Changing a nanobody against a Bacillaceae regulatory protein

An arginine projects from a helix at the binding site of this target, a regulatory protein from Bacillaceae, placing a positive charge beside a stretch of hydrophobic side chains. The binder is a nanobody, a single antibody domain with three variable loops (CDR1, CDR2 and CDR3) on a framework. All structures and shifts in binding described here are computed predictions, not laboratory observations.

Target sequence: MEKFQTDTHLHMPDLLFVRFCEEEYKVNRGVYNTVEKWFYDQEVHNILQRREAILSFFLFVRTCQKSDGKIKFGHGGLTQLLKKFWCQYKVAQ

Starting nanobody: EVQLVESGGGLVQAGESLRLSCAASGSISSAYAVGWYRQPPGKQREGVAAILMFNFIIYAESVKGRFAISKANAKNTVYLQMNSLRPEDTAVYYCKVIKGRGDYWGQGTQVTVSS

Residues are numbered sequentially along each chain, not by an antibody scheme. Every change is made in the binder. Each candidate is built from and compared with the reference, the best design so far, which at first is the starting nanobody.

1. Problem: Asp103, in CDR3, forms a salt bridge with the target's Arg62. True or false: Asp103Tyr is predicted to boost affinity for the target. Solution: False; predicted affinity goes down, and the reference stands. The candidate cannot be placed reliably on the target. Tyrosine is bulky and uncharged, so it probably cannot replace a short carboxylate paired with arginine.

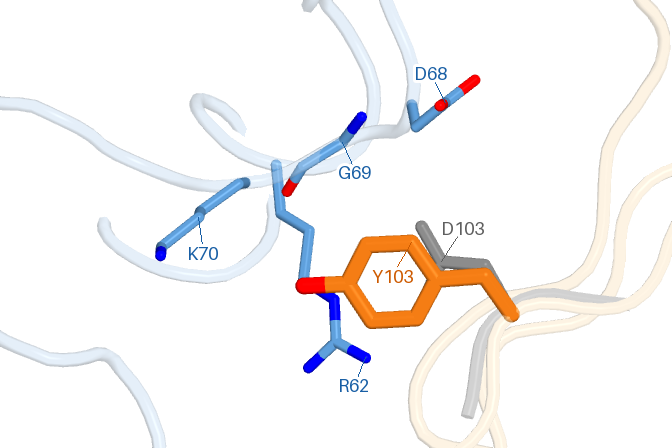
Asp103Tyr, laid onto the reference pose near target Arg62, Asp68 and Lys70, with the old side chain gray, the new one orange and target residues blue. Only one of the repeated predictions is pictured each time, with dashes for its possible hydrogen bonds; the text follows the consensus of the predictions, so the two can differ.

2. Problem: Arg101, in CDR3, makes a backbone hydrogen bond to target Arg62 and lies near the like-charged target Lys26. Which direction does predicted affinity move with Arg101Thr? Solution: Downward, so the change is dropped. No dependable pose emerges. Threonine removes the like charge, but its branched side chain may disturb the loop shape behind the hydrogen bond.

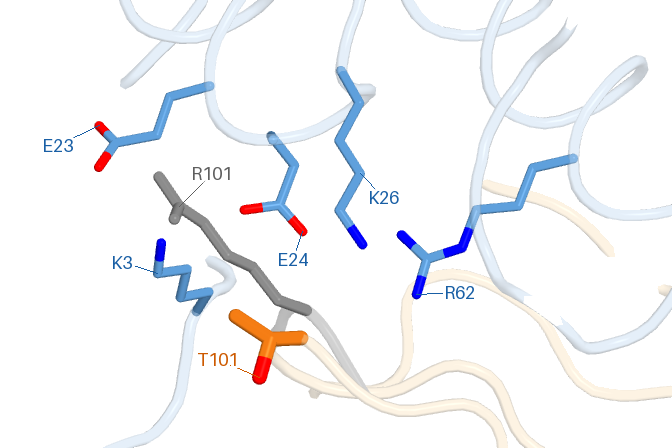
Arg101Thr, with target Glu23, Glu24, Lys26 and Arg62.

3. Problem: Ile58, in CDR2, rests against target Phe60 and Gln88. Evaluate Ile58Pro: is the predicted binder better, worse or equivalent? Solution: Equivalent, and the reference stays. Proline keeps Phe60 but lets go of Gln88. Binder Phe56 trades target Ala92 for Phe60, binder Tyr59 gains a backbone hydrogen bond to Gln88, and binder Arg101 loses its bond to target Arg62. The gains and losses appear to cancel.

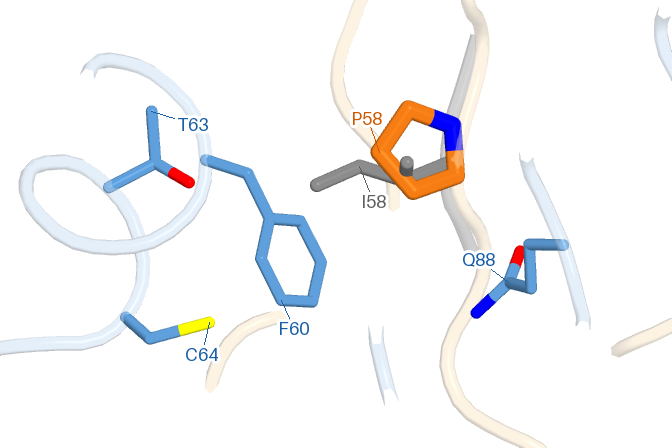
Ile58Pro, with target Phe60, Thr63, Cys64 and Gln88.

4. Problem: Gly100, in CDR3, only grazes target Glu24 and Arg62. Is Gly100Val expected to harm or help the complex? Solution: Very harmful in the prediction, and it is discarded. The binding arrangement becomes uncertain. Glycine fits tight spaces and allows backbone angles that valine resists, and the loop may need either property here.

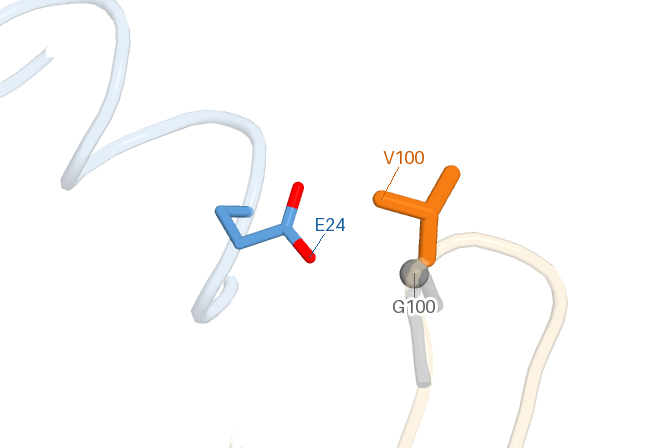
Gly100Val, laid onto the reference pose beside target Glu24.

5. Problem: Phe54, in CDR2, packs against target Thr6, Leu10, Glu52 and Leu55, while Ile98, in CDR3, meets target Leu59 and Arg62. True or false: Phe54Met with Ile98Pro is predicted to raise affinity. Solution: False; predicted affinity falls sharply, and neither is kept. There is no trustworthy pose to inspect. Methionine lacks the ring's flat face and proline constrains the backbone, but their effects cannot be separated.

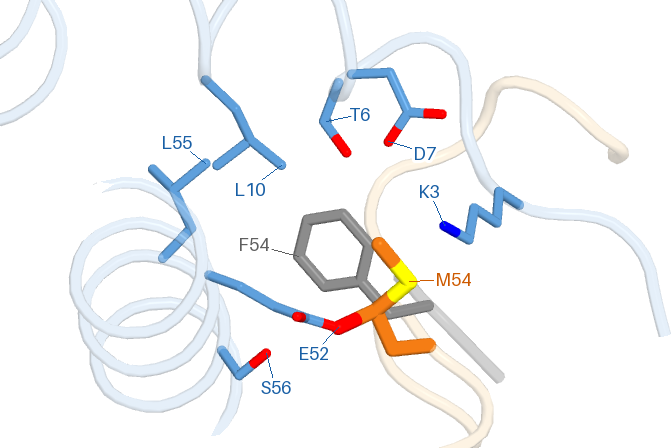
Phe54Met, with target Thr6, Leu10, Glu52 and Leu55.

6. Problem: Met53, in CDR2, lies against target Thr6, Leu55 and Leu59. Which way does predicted affinity move with Met53Trp? Solution: Downward, leaving the reference in place. The model finds no convincing placement. Tryptophan is hydrophobic too, but its rigid double ring is probably too large for the space beside these leucines.

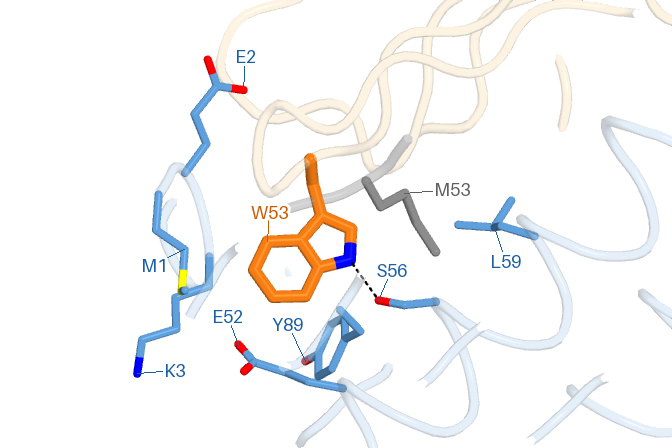
Met53Trp, with target Glu52, Ser56, Leu59 and Tyr89.

7. Problem: Met53 has those same partners, and Gly102, in CDR3, brushes target Arg62. Evaluate Met53Ile with Gly102Glu: better, worse or equivalent in predicted binding? Solution: Better, and this candidate becomes the reference. Ile53 keeps target Leu55 and Leu59 while giving up Thr6. Glu102 still only brushes Arg62, and binder Arg101 is no longer close to target Lys26. Compact hydrophobic packing or eased repulsion could account for the gain, but neither change is tested alone.

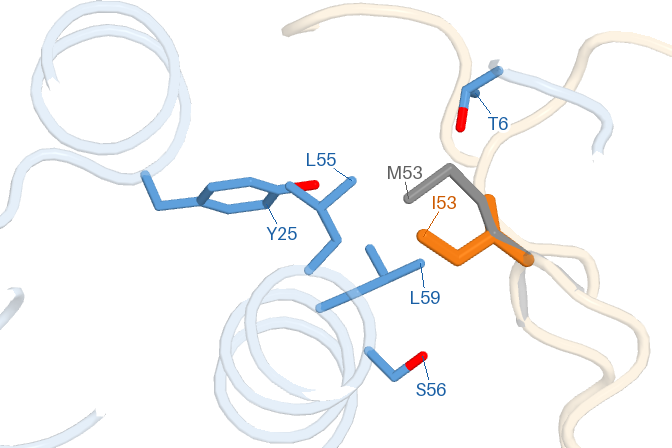
Met53Ile, with target Thr6, Tyr25, Leu55 and Leu59.

8. Problem: Leu52, in CDR2, nestles against target Leu59, Phe60 and Thr63. Is Leu52Thr predicted to be harmful or helpful? Solution: Harmful by a wide margin, so Leu52 stays. The candidate has no well-defined pose. A shorter, more polar side chain likely leaves this largely hydrophobic patch poorly covered.

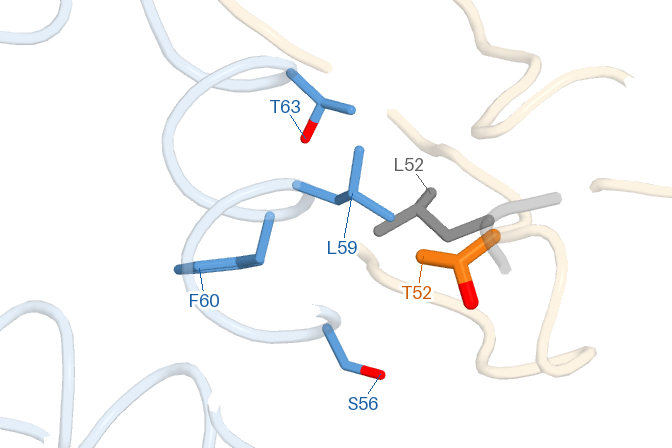
Leu52Thr, with target Ser56, Leu59, Phe60 and Thr63.

9. Problem: Leu52 and Ile98 both touch target Leu59, with the former also reaching Phe60 and Thr63, and the latter Arg62. True or false: Leu52Val with Ile98Leu would boost computed affinity. Solution: False; computed affinity drops steeply, and the pair is rejected. The placement is again unreliable. Valine is short and branched like threonine, which suggests that position 52 needs leucine's reach, although Ile98Leu may share the blame.

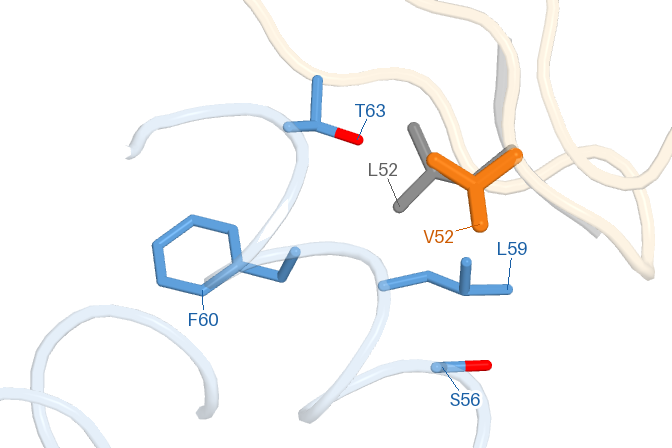
Leu52Val, with target Ser56, Leu59, Phe60 and Thr63.

10. Problem: Ile57, in CDR2, makes only glancing contact with target Gln88. Where does predicted affinity go with Ile57Ser? Solution: Downward, and the reference holds. Serine grazes Gln88 just as isoleucine does, so the contacts do not explain the loss. Isoleucine may help support the loop itself.

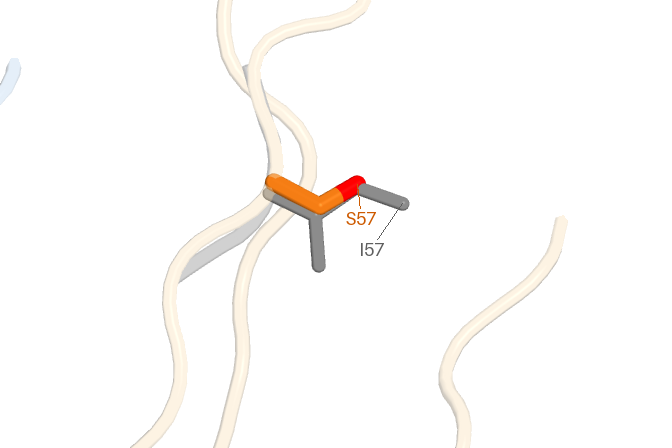
Ile57Ser, with no target residue near enough to draw.

11. Problem: Ser29, in CDR1, has no lasting contact with the target. Evaluate Ser29Glu: a better, worse or equivalent predicted binder? Solution: Equivalent, and it is not carried forward. Glutamate finds no steady partner either, so its charge presumably faces solvent.

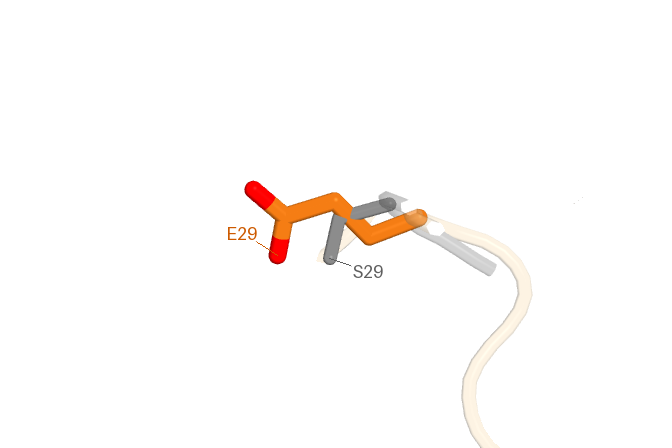
Ser29Glu, with no target residue within drawing range.

12. Problem: In CDR2, Phe56 sits against target Phe85, Gln88, Tyr89 and Ala92, and Tyr59 lightly touches Gln88. Is Phe56His with Tyr59His expected to harm or help the complex? Solution: Severely harmful in the model, and both are dropped. No credible pose is found. Histidine's smaller, polar ring may suit the target's aromatic patch poorly, but either change could be responsible.

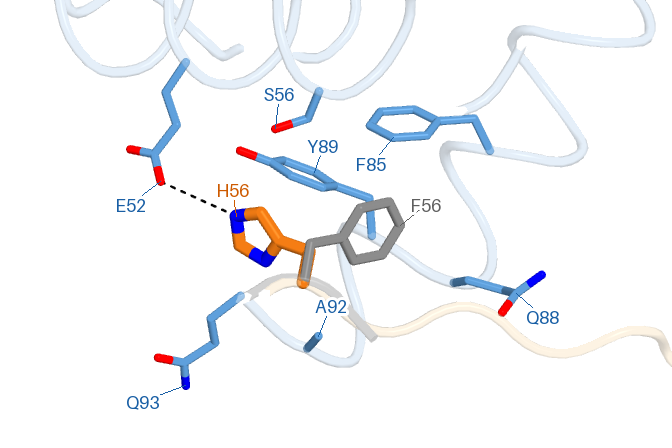
Phe56His, with target Phe85, Gln88, Tyr89 and Ala92.

13. Problem: Ala33, in CDR1, packs against target Leu59, and Asp103 pairs with target Arg62. True or false: Ala33Gly with Asp103Asn is predicted to strengthen binding. Solution: False; predicted binding is much weaker, and the reference remains. The complex cannot be modelled with confidence. One change removes a methyl group and the other a negative charge, and both losses plausibly count.

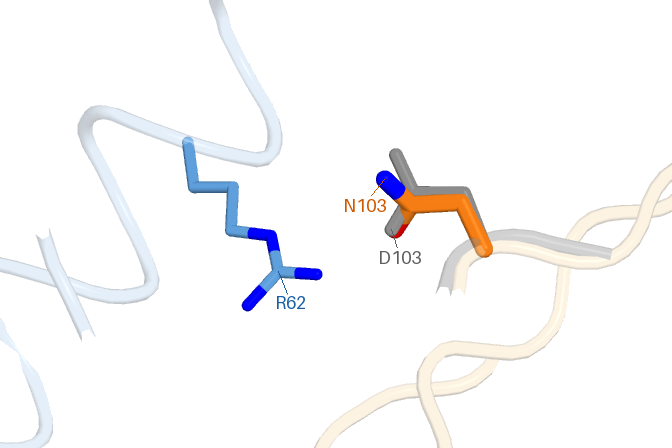
Asp103Asn, laid onto the reference pose beside target Arg62.

14. Problem: Ser29 still has no stable partner on the target. Which direction does predicted affinity take with Ser29Gly? Solution: Nowhere; it stays about level, and serine is retained. Glycine makes no steady contact either. Together with the glutamate result, this suggests a tolerant position outside the interface.

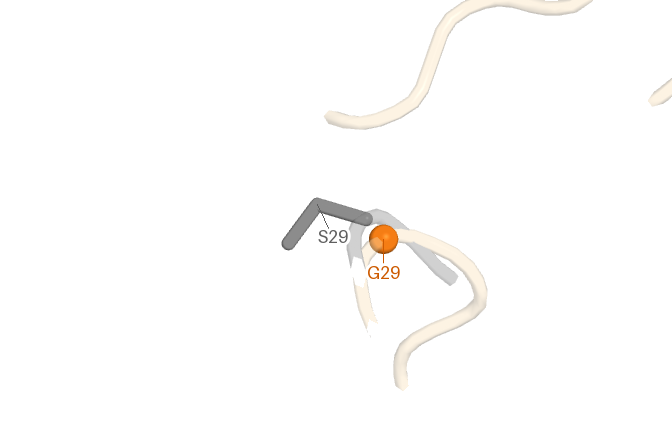
Ser29Gly, with no target residue close enough to show.

15. Problem: Ile58 leans on target Phe60 and Gln88. Evaluate Ile58Tyr: is the modelled binder better, worse or equivalent? Solution: Better, and it becomes the new reference. Tyr58 keeps Phe60 and trades Gln88 for target Thr63, which it both packs against and hydrogen-bonds to. A ring tipped with a hydroxyl seems well matched to this mixed aromatic and polar surface, offering a bond that neither the isoleucine nor the proline side chain can make.

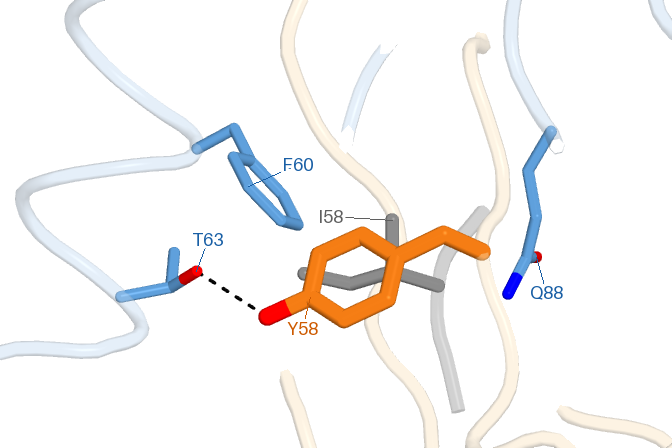
Ile58Tyr, with target Phe60, Thr63 and Gln88.

16. Problem: Asp103 holds its salt bridge with target Arg62. Is Asp103Glu predicted to be harmful or helpful? Solution: Harmful, so aspartate stays. Glu103 makes no steady target contact, and binder Arg101 loses its backbone bond to Arg62. Binder Tyr58 shifts from target Thr63 to Gln88, losing its hydrogen bond, while binder Leu52 picks up Thr63. Since tyrosine also fares worse here, the position appears to need both aspartate's charge and its short length.

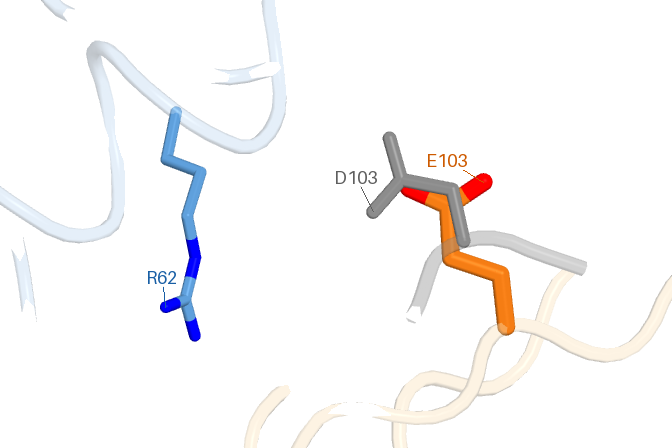
Asp103Glu, with target Arg62.

17. Problem: Phe56 contacts target Phe85, Gln88, Tyr89 and Ala92, and Ile98 lies against target Arg62. True or false: Phe56Leu with Ile98Phe is expected to boost affinity. Solution: False; predicted affinity goes far down, and neither is adopted. The pose is too uncertain to read. Leucine may underfill the aromatic patch, or phenylalanine may crowd the arginine; the pairing leaves this open.

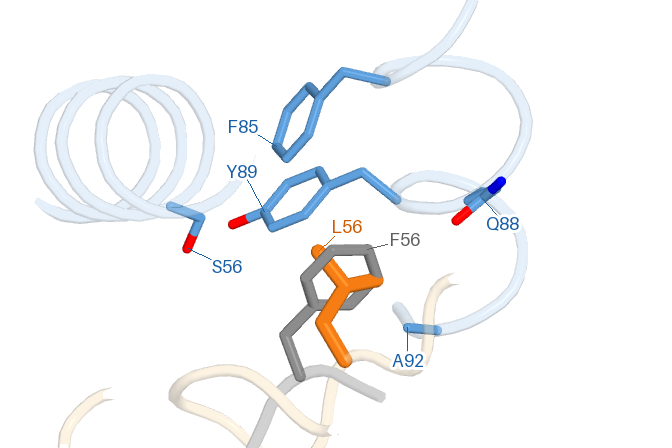
Phe56Leu, with target Phe85, Gln88, Tyr89 and Ala92.

18. Problem: Asn55, in CDR2, makes no persistent target contact. Which way does computed affinity move with Asn55His? Solution: Downward, and the reference is kept. Histidine has no steady partner either, and binder Ser30 newly touches target Glu2, which does not explain the decline. Asparagine often suits tight turns and may do so here.

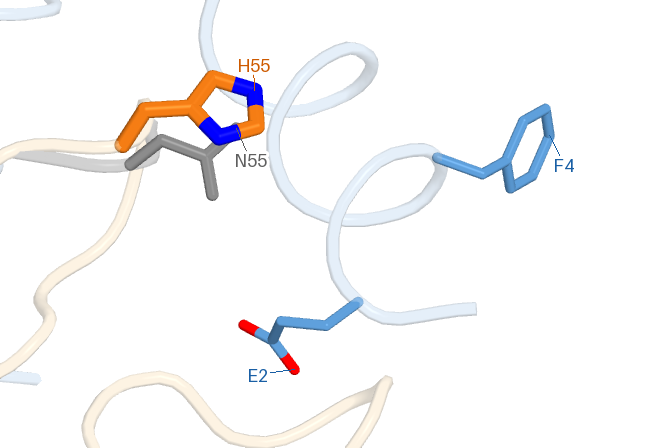
Asn55His, with target Glu2 and Phe4.

19. Problem: Ala31, in CDR1, has no regular contact with the target. Evaluate Ala31Met: better, worse or equivalent in predicted binding? Solution: Better, and it takes over as the reference. Methionine makes no steady target contact either, so the contacts leave the gain unexplained. An indirect effect on loop shape is possible.

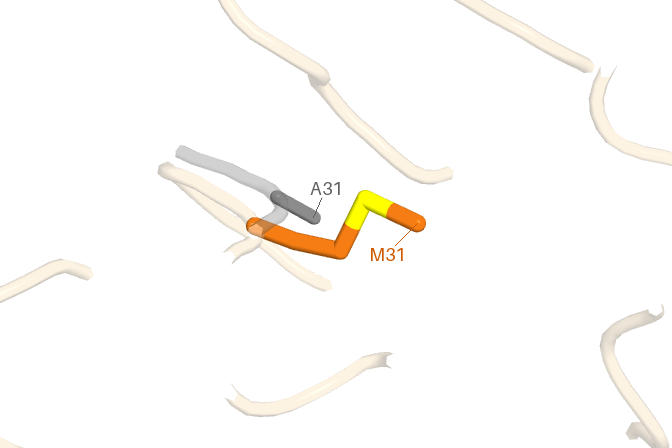
Ala31Met, with no target residue near enough to appear.

The best design overall is candidate 19, which carries Ala31Met, Met53Ile, Ile58Tyr and Gly102Glu. It is predicted to bind far better than the starting nanobody, though its modelled interface is only moderately certain.

Final nanobody: EVQLVESGGGLVQAGESLRLSCAASGSISSMYAVGWYRQPPGKQREGVAAILIFNFIYYAESVKGRFAISKANAKNTVYLQMNSLRPEDTAVYYCKVIKGREDYWGQGTQVTVSS

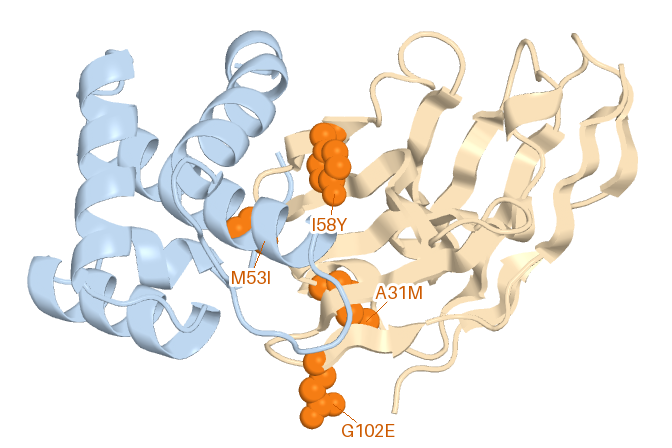
The whole final complex, with the target pale blue, the binder pale orange and the side chains that differ from the start as orange spheres.

The predictions favor close-fitting hydrophobic side chains along the target's helices. Binder Leu52 covers target Leu59 and Phe60, and Ile53 meets Leu55 and Leu59, with binder Tyr32, Ala33 and Ile98 also gathered around Leu59. Binder Phe54 covers the patch around target Leu10, and Phe56 the one around Phe85 and Tyr89. Keeping both rings and Ile98 is the cautious choice, though they are only ever changed in pairs of substitutions. At binder position 58, the predictions favor a tyrosine that meets target Phe60 and bonds to Thr63, whose backbone also bonds to the framework's Tyr37.

At target Arg62, they favor a short acid, binder Asp103, alongside backbone hydrogen bonds from binder Gly100 and Arg101. Target Glu24 completes this polar edge through a salt bridge with Arg101 and a hydrogen bond with Tyr32.

In the binder, the predictions argue against shortening Leu52, putting tryptophan at 53, placing valine at 100 or threonine at 101, and lengthening or neutralizing Asp103. Position 29 appears forgiving, but little contact is no guarantee of freedom: the models prefer Met31, Asn55 and Ile57 to the alternatives tried, even though these residues hardly meet the target.